A Walk Through Successive Redesigns of a Helical Minibinder

The target is a nucleotide modification associated domain-containing protein from Peptoniphilus, and the binder is a small helical protein of 94 residues. Everything below, structures and outcomes alike, is computed by a structure prediction model rather than measured, and real binding may differ.

Target sequence: MKEIAEKLVKIYEEKNKQYGNSFTELYNELGPISAITQILHKSNRLKALVKTNNIDSIKDTLIDLANYSMMTLQEIEKREQLSKDNTKY

Starting design: GFEDVAGKIKDEEELIGFVLLMEGVIIFRRAKRKGISPEEFAEMLKPFLEDNQLFEIPEKKRKKVLKIALGRMSPEDAKEFLKAYLEVEKKVLN

Folding the sequences together gives this model.
Amino acid sequence: MKEIAEKLVKIYEEKNKQYGNSFTELYNELGPISAITQILHKSNRLKALVKTNNIDSIKDTLIDLANYSMMTLQEIEKREQLSKDNTKY
Amino acid sequence: GFEDVAGKIKDEEELIGFVLLMEGVIIFRRAKRKGISPEEFAEMLKPFLEDNQLFEIPEKKRKKVLKIALGRMSPEDAKEFLKAYLEVEKKVLN
């Protein structure tokens, strides 16, 4: 499990360097529906790919799905922490 | 926010297409801030849209949600984005 998690973090870090924070900017503009929609899209892709036995495409899609899930959780936790820090007296 | 357009989006394929195109708009805005040429932007946009299977969405639905996404841009930016998008679409579908 740890080796897979480390691989996913490396892929996330590489994409973040290349594209910047487009996921976060989209989340800010459209709200959480944008993130859930991307998770849904990758899930639908997996359902289609399983019928084809295209293992490499299944692996790539699983990586994308896992990273979207982690980025979504990260956005939720960041916003919860900001809400706690901004709590008024 | 999304609520401004929610009533126009009727199904899941439209929603997916809209979200993908809006991420494309964000990539365009970043590229423009960095001074990236329209030709170079089209080269960035092509793999993004292909890797996310945008062109597997039926053409009628793609055109509908593209119009909605363009409506969220300034007229000048919408014209530039549309030109790049049509160049990509032509290359992918030919």
């Amino acid at each position: 499990m740890k080796e897979i998690a480390e691989k996913l973090v490396k892929i996330y870090e590489e994409k973040n360097k290349q594209y910047g924070n487009s996921f976060t900017e989209l989340y800010n503009e459209l709200g959480p529906i944008s993130a859930i929609t991307q998770i849904l899209h990758k899930s639908n892709r997996l359902k289609a790919l399983v019928k084809t036995n295209n293992i490499d495409s299944i692996k790539d899609t699983l990586i994308d799905l896992a990273n979207y899930s982690m980025m979504t959780l990260q956005e939720i936790e960041k916003r919860e922490q900001l809400s706690k820090d901004n709590t008024k007296y | 926010g999304f609520e401004d357009v929610a009533g126009k989006i009727k199904d899941e394929e439209e929603l997916i297409g809209f979200v993908l195109l809006m991420e494309g708009v964000i990539i365009f805005r970043r590229a423009k801030r960095k001074g990236i040429s329209p030709e170079e932007f089209a080269e960035m946009l092509k793999p993004f849209l292909e890797d996310n299977q945008l062109f597997e969405i039926p053409e009628k639905k793609r055109k509908k949600v593209l119009k909605i996404a363009l409506g969220r841009m300034s007229p000048e930016d919408a014209k530039e984005f549309l030109k790049a998008y049509l160049e990509v679409e032509k290359k992918v579908l030919n």

The starting design lays its second helix along a helical surface of the target. In the middle of that helix, the binder's Leu15, Ile16, Phe18, Val19 and Met22 meet a largely nonpolar strip formed by the target's Leu30, Ser34, Thr37, Gln38 and His41. Further along, the binder's Ile26 reaches the target's Ser22, Glu25 and Leu26. Charged groups surround this core: the binder's Arg29 and Arg72 pair with the target's Glu29, and its Arg30 and Arg33 pair with the target's Glu25. Near the other end, the binder's Glu12 meets Leu40 and Asn44 of the target, while Asn52, on the third helix, bonds to His41 and Lys42. Phe2, on the first helix, covers the target's Ile33.

Each design below changes one or more residues of the working design, meaning the best version so far. A substitution is carried forward only if its design is predicted to do better.

1. The first design carries the substitution M73L. Met73 lies in a loop of the binder and has no lasting contact with the target. Verdict on this variant: a binder predicted to be equivalent to the starting design, which therefore remains the working design. Leu73 makes no steady contact either. Exchanging one nonpolar side chain for another away from the interface would be expected to matter little.

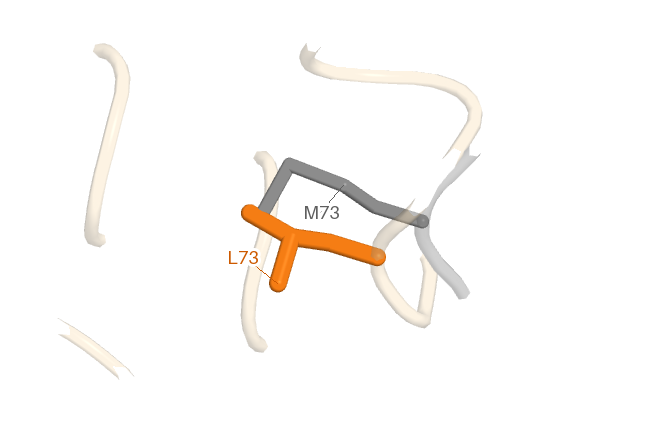
Close-up of M73L, with the old side chain in gray and the new one in orange; no target residue (these are blue in the close-ups) is near enough to be drawn. These views use one predicted model apiece and draw its polar contacts as dashes; only those that persist from model to model count as bonds in the text.

2. The next design carries E12W. Glu12, on the binder's second helix, rests against the target's Leu40 and hydrogen-bonds to its Asn44. Introduced into this binder, E12W is predicted to be a neutral change for binding, and the working design stays as it was. Trp12 gives up the bond to Asn44 but spreads over Thr37, Leu40 and His41, and the binder's Ile27 now reaches the target's Tyr19. The broad aromatic surface may simply make up for the lost polar contact.

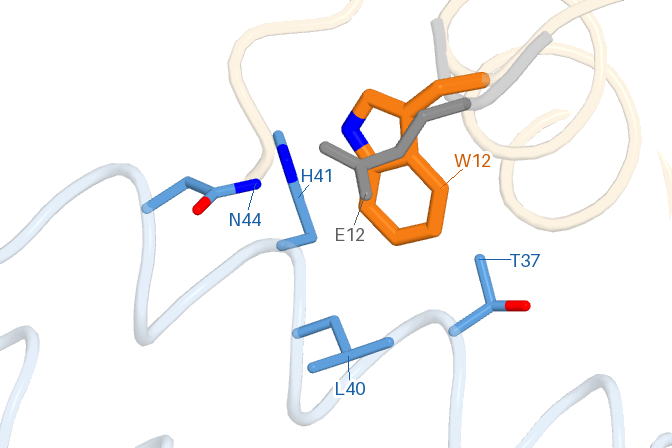
Close-up of E12W, with the target's Thr37, Leu40, His41 and Asn44 drawn.

3. This design carries E12R, at the same position. In the working design Glu12 still touches Leu40 and bonds to Asn44 of the target. The E12R variant's predicted engagement with the target likely remains steady, so the substitution is not kept. Arg12 holds the hydrogen bond to Asn44 but loses the contact with Leu40, while the binder's Ile27 and Phe48 both come to touch the target's Tyr19. Asn44 is uncharged, which may be why it accepts a partner of either charge.

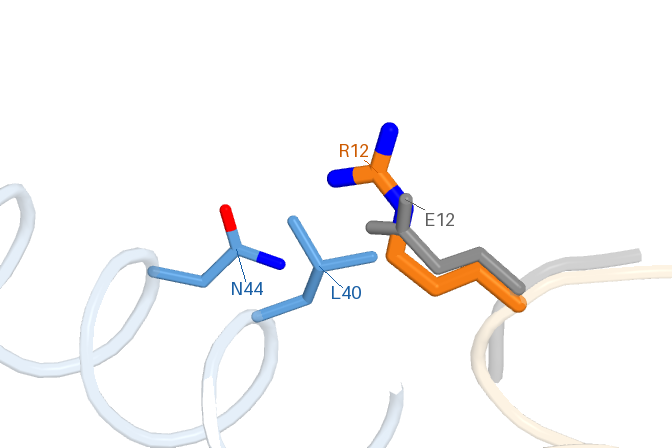
Close-up of E12R, with the target's Leu40 and Asn44 drawn.

4. Here three substitutions come together: G1N+M22F+Q53L. Gly1, at the start of the chain, only grazes the target's Glu29; Met22, on the second helix, covers Leu30; and Gln53, in a loop, lies against Arg45. Applied to this binder, the set is predicted to be detrimental to binding the target, and none of it is carried forward. Phe22 actually touches more of the target, adding Leu26 and Glu29 to Leu30, and Leu53 stays on Arg45. Asn1 has no steady contact, however, and the binder's Phe2 comes away from the target's Ile33. That loss may contribute, but the set does not show which substitution is responsible.

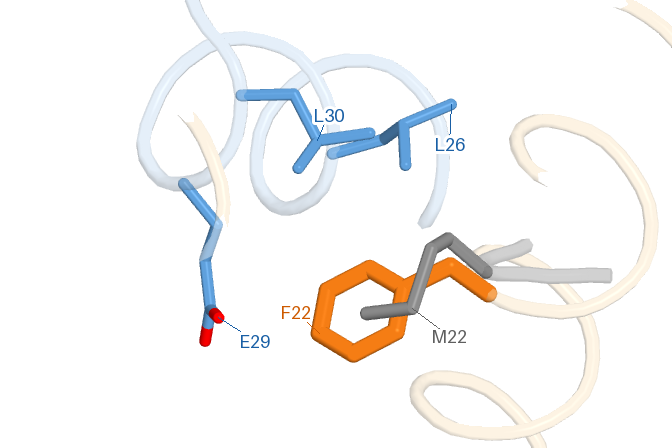
Close-up of M22F, with the target's Leu26, Glu29 and Leu30 drawn.

5. This design carries I16V. Ile16, on the second helix, sits against the target's Thr37 and His41. The predicted effect of I16V on binding is favorable, and Val16 becomes part of the working design. Val16 keeps both neighbors. Elsewhere, the binder's Ile27 and Phe48 gain contact with the target's Tyr19, and Glu12 leaves Leu40. The same Tyr19 contacts appeared with E12R without any predicted benefit, so they are a poor explanation here. A slightly smaller side chain may fit this spot more easily, though the contacts do not prove it.

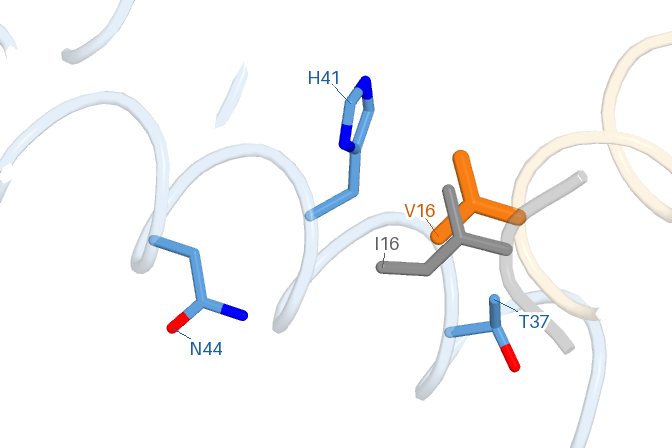
Close-up of I16V, with the target's Thr37, His41 and Asn44 drawn.

6. The next substitution is L20F. Leu20, also on the second helix, has only a marginal contact with the target's His41. Change: L20F. Predicted effect on the binder's hold on the target: tighter. Phe20 is carried forward. It lies against Gln38, His41 and Tyr68 of the target, and the binder's Gln53 gains a hydrogen bond to His41. The binder's Arg30 and Arg33, meanwhile, lose their contacts with the target's Glu25. The likely reason for the gain is that a large aromatic ring covers a patch, itself partly aromatic, that leucine left mostly open.

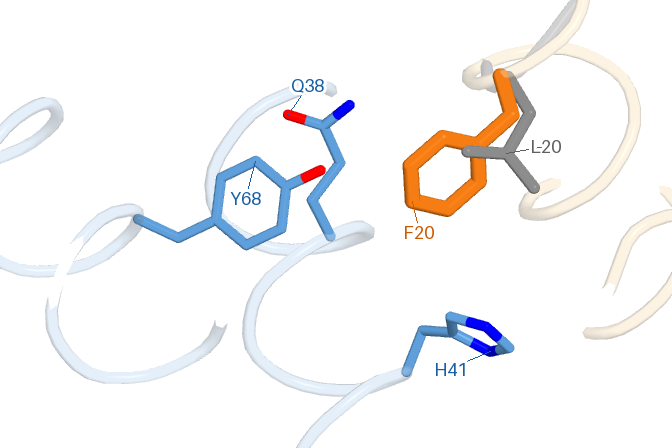
Close-up of L20F, with the target's Gln38, His41 and Tyr68 drawn.

7. This design returns to the same position with F20M. Phe20 now covers the target's Gln38, His41 and Tyr68. Verdict on the F20M variant: a binder predicted to be badly impaired, so Phe20 stays. Met20 touches only His41. The binder's Val16 regains Thr37 and its Arg33 regains the salt bridge with Glu25, yet neither offsets the predicted loss. Methionine is nonpolar and fairly long but has no ring, which suggests that aromatic character matters here.

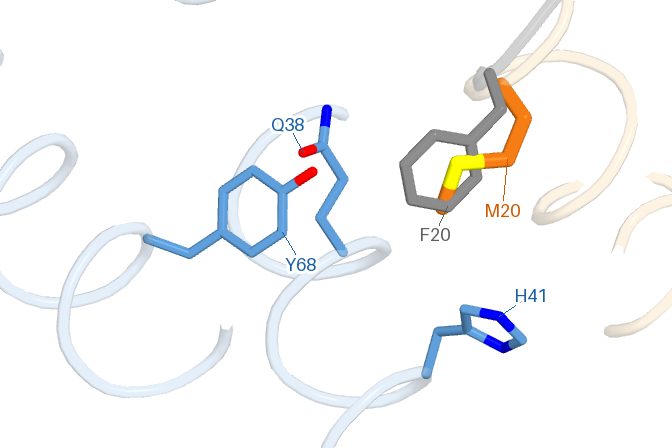
Close-up of F20M, with the target's Gln38, His41 and Tyr68 drawn.

8. The substitution here is I26N. Ile26, on the second helix, lies against the target's Ser22, Glu25 and Leu26. Introduced into this binder, I26N is predicted to be a severe setback for binding, and the working design is unchanged. Asn26 still reaches Ser22 and Glu25 but not Leu26, and the neighboring Glu23 and Ile27 of the binder each lose a contact as well. A polar amide is a poor substitute for a hydrocarbon side chain beside leucine, which probably explains much of the drop.

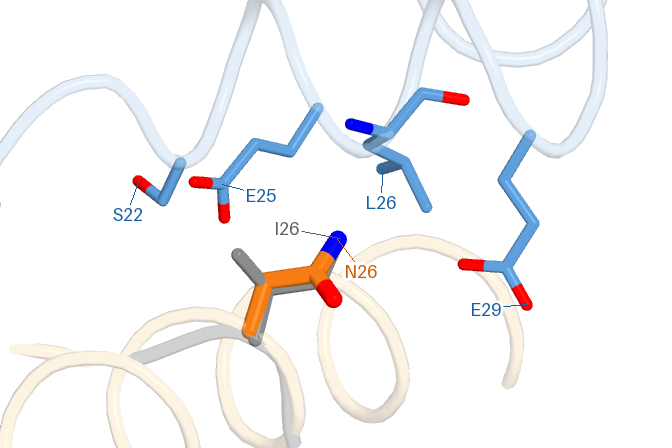
Close-up of I26N, with the target's Ser22, Glu25, Leu26 and Glu29 drawn.

9. This design carries E23N. The binder's Glu23 hydrogen-bonds to Ser22, to Gln38 and to the backbone of Phe23, all on the target, and also lies against Ser22 and Leu26. The E23N variant's predicted engagement with the target likely fades, and by a large margin, so Glu23 remains. Asn23 keeps a bond to Ser22 and the contact with Leu26, but the bonds to Gln38 and to the Phe23 backbone are gone. The binder's Phe20 also loses Tyr68. Asparagine is shorter than glutamate and carries no charge, so it probably cannot serve all the same partners.

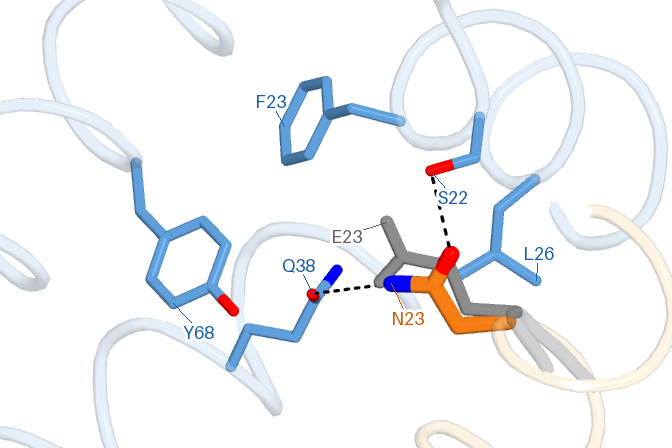
Close-up of E23N, with the target's Ser22, Phe23, Leu26, Gln38 and Tyr68 drawn.

10. Three nonpolar exchanges are made at once: V16L+I27M+F48V. In the working design Val16 touches the target's His41, Ile27 touches Tyr19 and Ser22, and Phe48, on the third helix, touches Tyr19. Applied to this binder, the set is predicted to be strongly detrimental to binding the target, and it is dropped. Leu16 reaches both Thr37 and His41, but Met27 and Val48 make no steady contact, and Phe20 loses Gln38 and Tyr68. The emptied space around Tyr19 is a plausible cause, though the three substitutions cannot be separated.

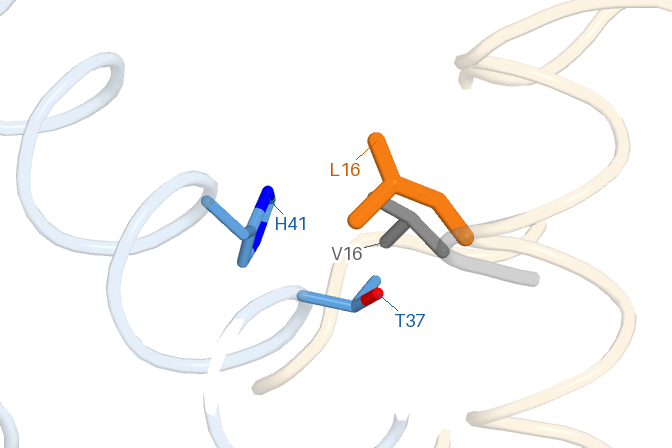
Close-up of V16L, with the target's Thr37 and His41 drawn.

11. This design combines I26L+F48L+N52I. Ile26 sits against the target's Ser22, Glu25 and Leu26; Phe48 sits against Tyr19; and Asn52 bonds to His41 through its backbone and to Lys42 as well. The predicted effect of the set on binding is strongly detrimental, and nothing is carried forward. The model does not place this complex reliably, so no new contacts can be described. N52I does remove a polar side chain from beside a lysine, but whether that, or either leucine, drives the result is unknown.

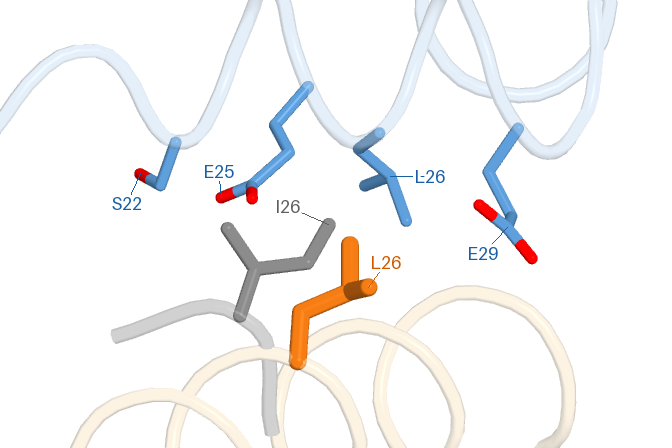
Close-up of I26L, with the target's Ser22, Glu25, Leu26 and Glu29 drawn.

12. The next set is E12W+M22L+F48W. Glu12 now just brushes the target's Thr37, Met22 covers Leu30, and Phe48 covers Tyr19. Change: E12W+M22L+F48W. Predicted effect on the binder's hold on the target: tighter. All three are carried forward. Trp12 lies over Thr37, Leu40 and His41, Leu22 touches Leu26 as well as Leu30, and Trp48 stays on Tyr19. In exchange, Phe20 leaves Tyr68 and Arg29 loses its salt bridge with Glu29. Added nonpolar contact is a reasonable explanation for the set as a whole, but no single member can claim the credit.

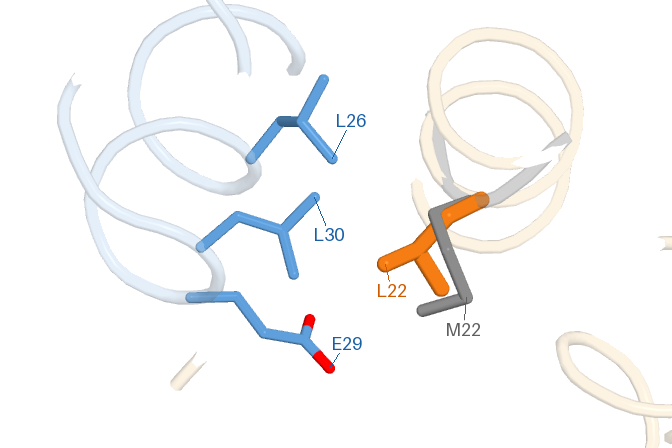
Close-up of M22L, with the target's Leu26, Glu29 and Leu30 drawn.

13. This design carries V16I, restoring the original residue at position 16 within the newer background. Val16 rests against the target's His41. Verdict on the V16I variant: a binder predicted to be impaired, so valine stays. Ile16 touches His41 just as valine did, but Trp12 loses its own contact with His41 and Arg30 comes away from Tyr19. The extra bulk may disturb the neighbors, which would agree with the earlier preference for valine.

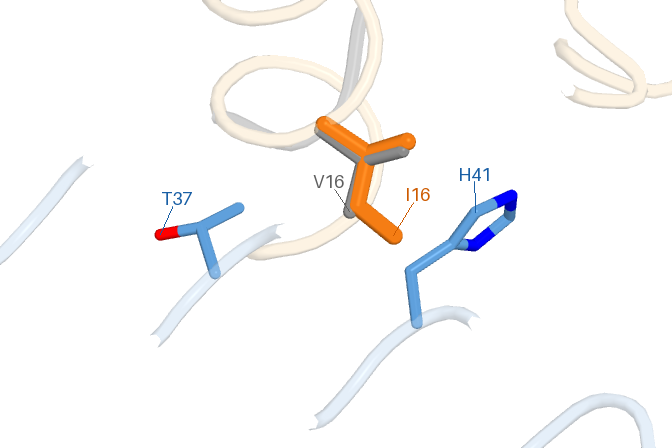
Close-up of V16I, with the target's Thr37 and His41 drawn.

14. Here the set is V19L+L22I+R72H. Val19 contacts the target's Ser34, Thr37 and Gln38; Leu22 contacts Leu26 and Leu30; and Arg72, on the fourth helix, forms a salt bridge with Glu29. Introduced into this binder, the set is predicted to be a severe setback for binding, and the working design stands. The modelled placement is again too uncertain to yield new contacts. Histidine is a less dependable positive charge than arginine, but the result cannot be assigned to it or to either nonpolar exchange.

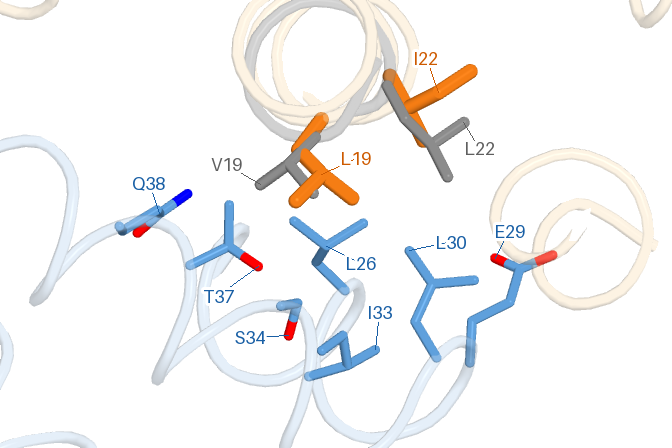
Close-up of V19L and L22I, with the target's Leu26, Glu29, Leu30, Ile33, Ser34, Thr37 and Gln38 drawn.

15. The substitution is I27V. Ile27, on the second helix, touches the target's Tyr19 and Ser22. The I27V variant's predicted engagement with the target likely fades, and isoleucine is retained. Val27 keeps Tyr19 but not Ser22, and the binder's Gln53 loses its hydrogen bond to His41. Valine is the smaller side chain, so it probably covers this part of the surface less fully.

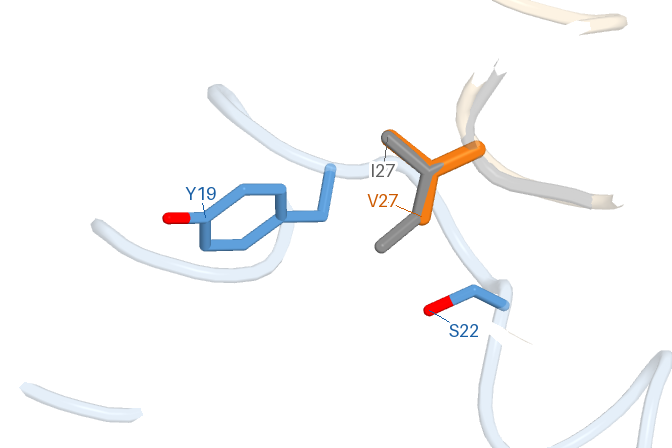
Close-up of I27V, with the target's Tyr19 and Ser22 drawn.

16. This design combines K34H+N52D+E56Q. Lys34 has no steady contact with the target, Asn52 bonds to His41 through its backbone and also to Lys42, and Glu56 lightly touches Arg45. Applied to this binder, the set is predicted to be strongly detrimental to binding the target, and it is not kept. Asp52 keeps the backbone bond and even forms a salt bridge with Lys42. His34 and Gln56 have no steady contact, and Ile27 loses Tyr19. The contacts do not account for so large a drop; they show only that a new salt bridge does not guarantee a better prediction.

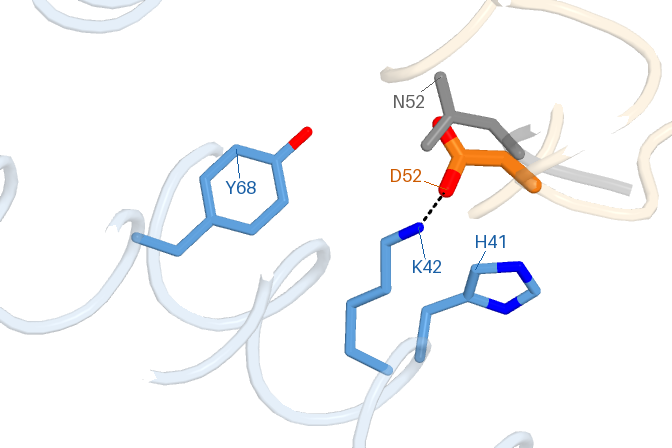
Close-up of N52D, with the target's His41, Lys42 and Tyr68 drawn.

17. This design carries W12N. Trp12 lies over the target's Thr37, Leu40 and His41. The predicted effect of W12N on binding is neutral, and the working design keeps its tryptophan. Asn12 merely grazes Asn44, so a good deal of contact disappears with no clear predicted cost. This part of the surface may contribute little, which would fit the neutral results of E12W and E12R in the starting design.

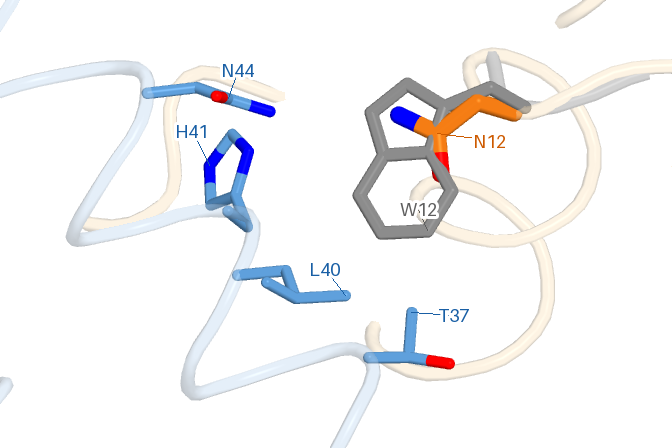
Close-up of W12N, with the target's Thr37, Leu40, His41 and Asn44 drawn.

The overall best is therefore the design that carries E12W, I16V, L20F, M22L and F48W together. It is predicted to be far better than the starting design, with a confidently modelled interface.

Final design: GFEDVAGKIKDWEELVGFVFLLEGVIIFRRAKRKGISPEEFAEMLKPWLEDNQLFEIPEKKRKKVLKIALGRMSPEDAKEFLKAYLEVEKKVLN

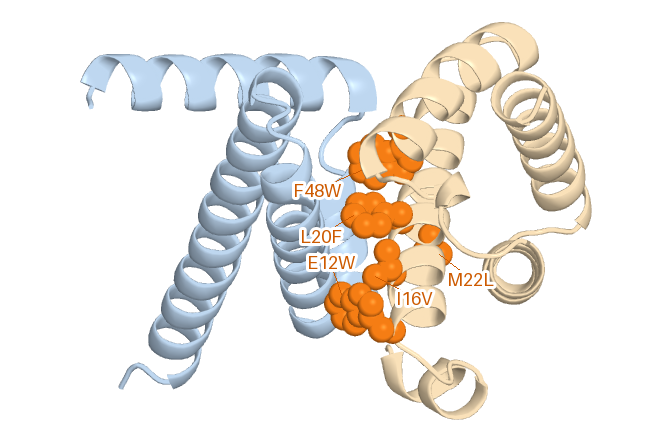
The whole final complex, with the target in pale blue, the binder in pale orange, and the side chains that differ from the start shown as orange spheres.

What this target wants from a binder, as far as the predictions go, is a helix with a continuous nonpolar face and a few well-placed polar groups. The binder's second helix carries most of the interface. Position 20 favors phenylalanine, against the target's Gln38 and His41; leucine and methionine both do worse there. Position 16, beside His41, favors valine over the slightly larger isoleucine, and leucine appeared only in a set that failed. Position 26 needs a nonpolar side chain next to the target's Leu26, and asparagine is costly. Position 27 favors isoleucine over valine near Tyr19 and Ser22.

Position 23 needs glutamate, whose bonds to the target's Ser22, Gln38 and Phe23 backbone are not all replaced by asparagine. Position 12, by contrast, is tolerant: tryptophan, arginine and asparagine each gave a neutral result when changed alone, so contact there is a weak guide.

Other lessons are less certain because the substitutions came in groups. Leucine at 22 and tryptophan at 48 belong to a favorable set, while sets with phenylalanine or isoleucine at 22, or valine or leucine at 48, fared worse. Keeping Val19, Asn52 and Arg72 is prudent, since every set that altered them was predicted to be much weaker, but none was tested alone.

The predictions favor avoiding polar replacements in the nonpolar core, shortened side chains where glutamate 23 or isoleucine 27 reach the target, and extra bulk at position 16. They also caution against judging a substitution by its contacts alone: some designs gained contacts or a salt bridge and were still predicted to bind less well.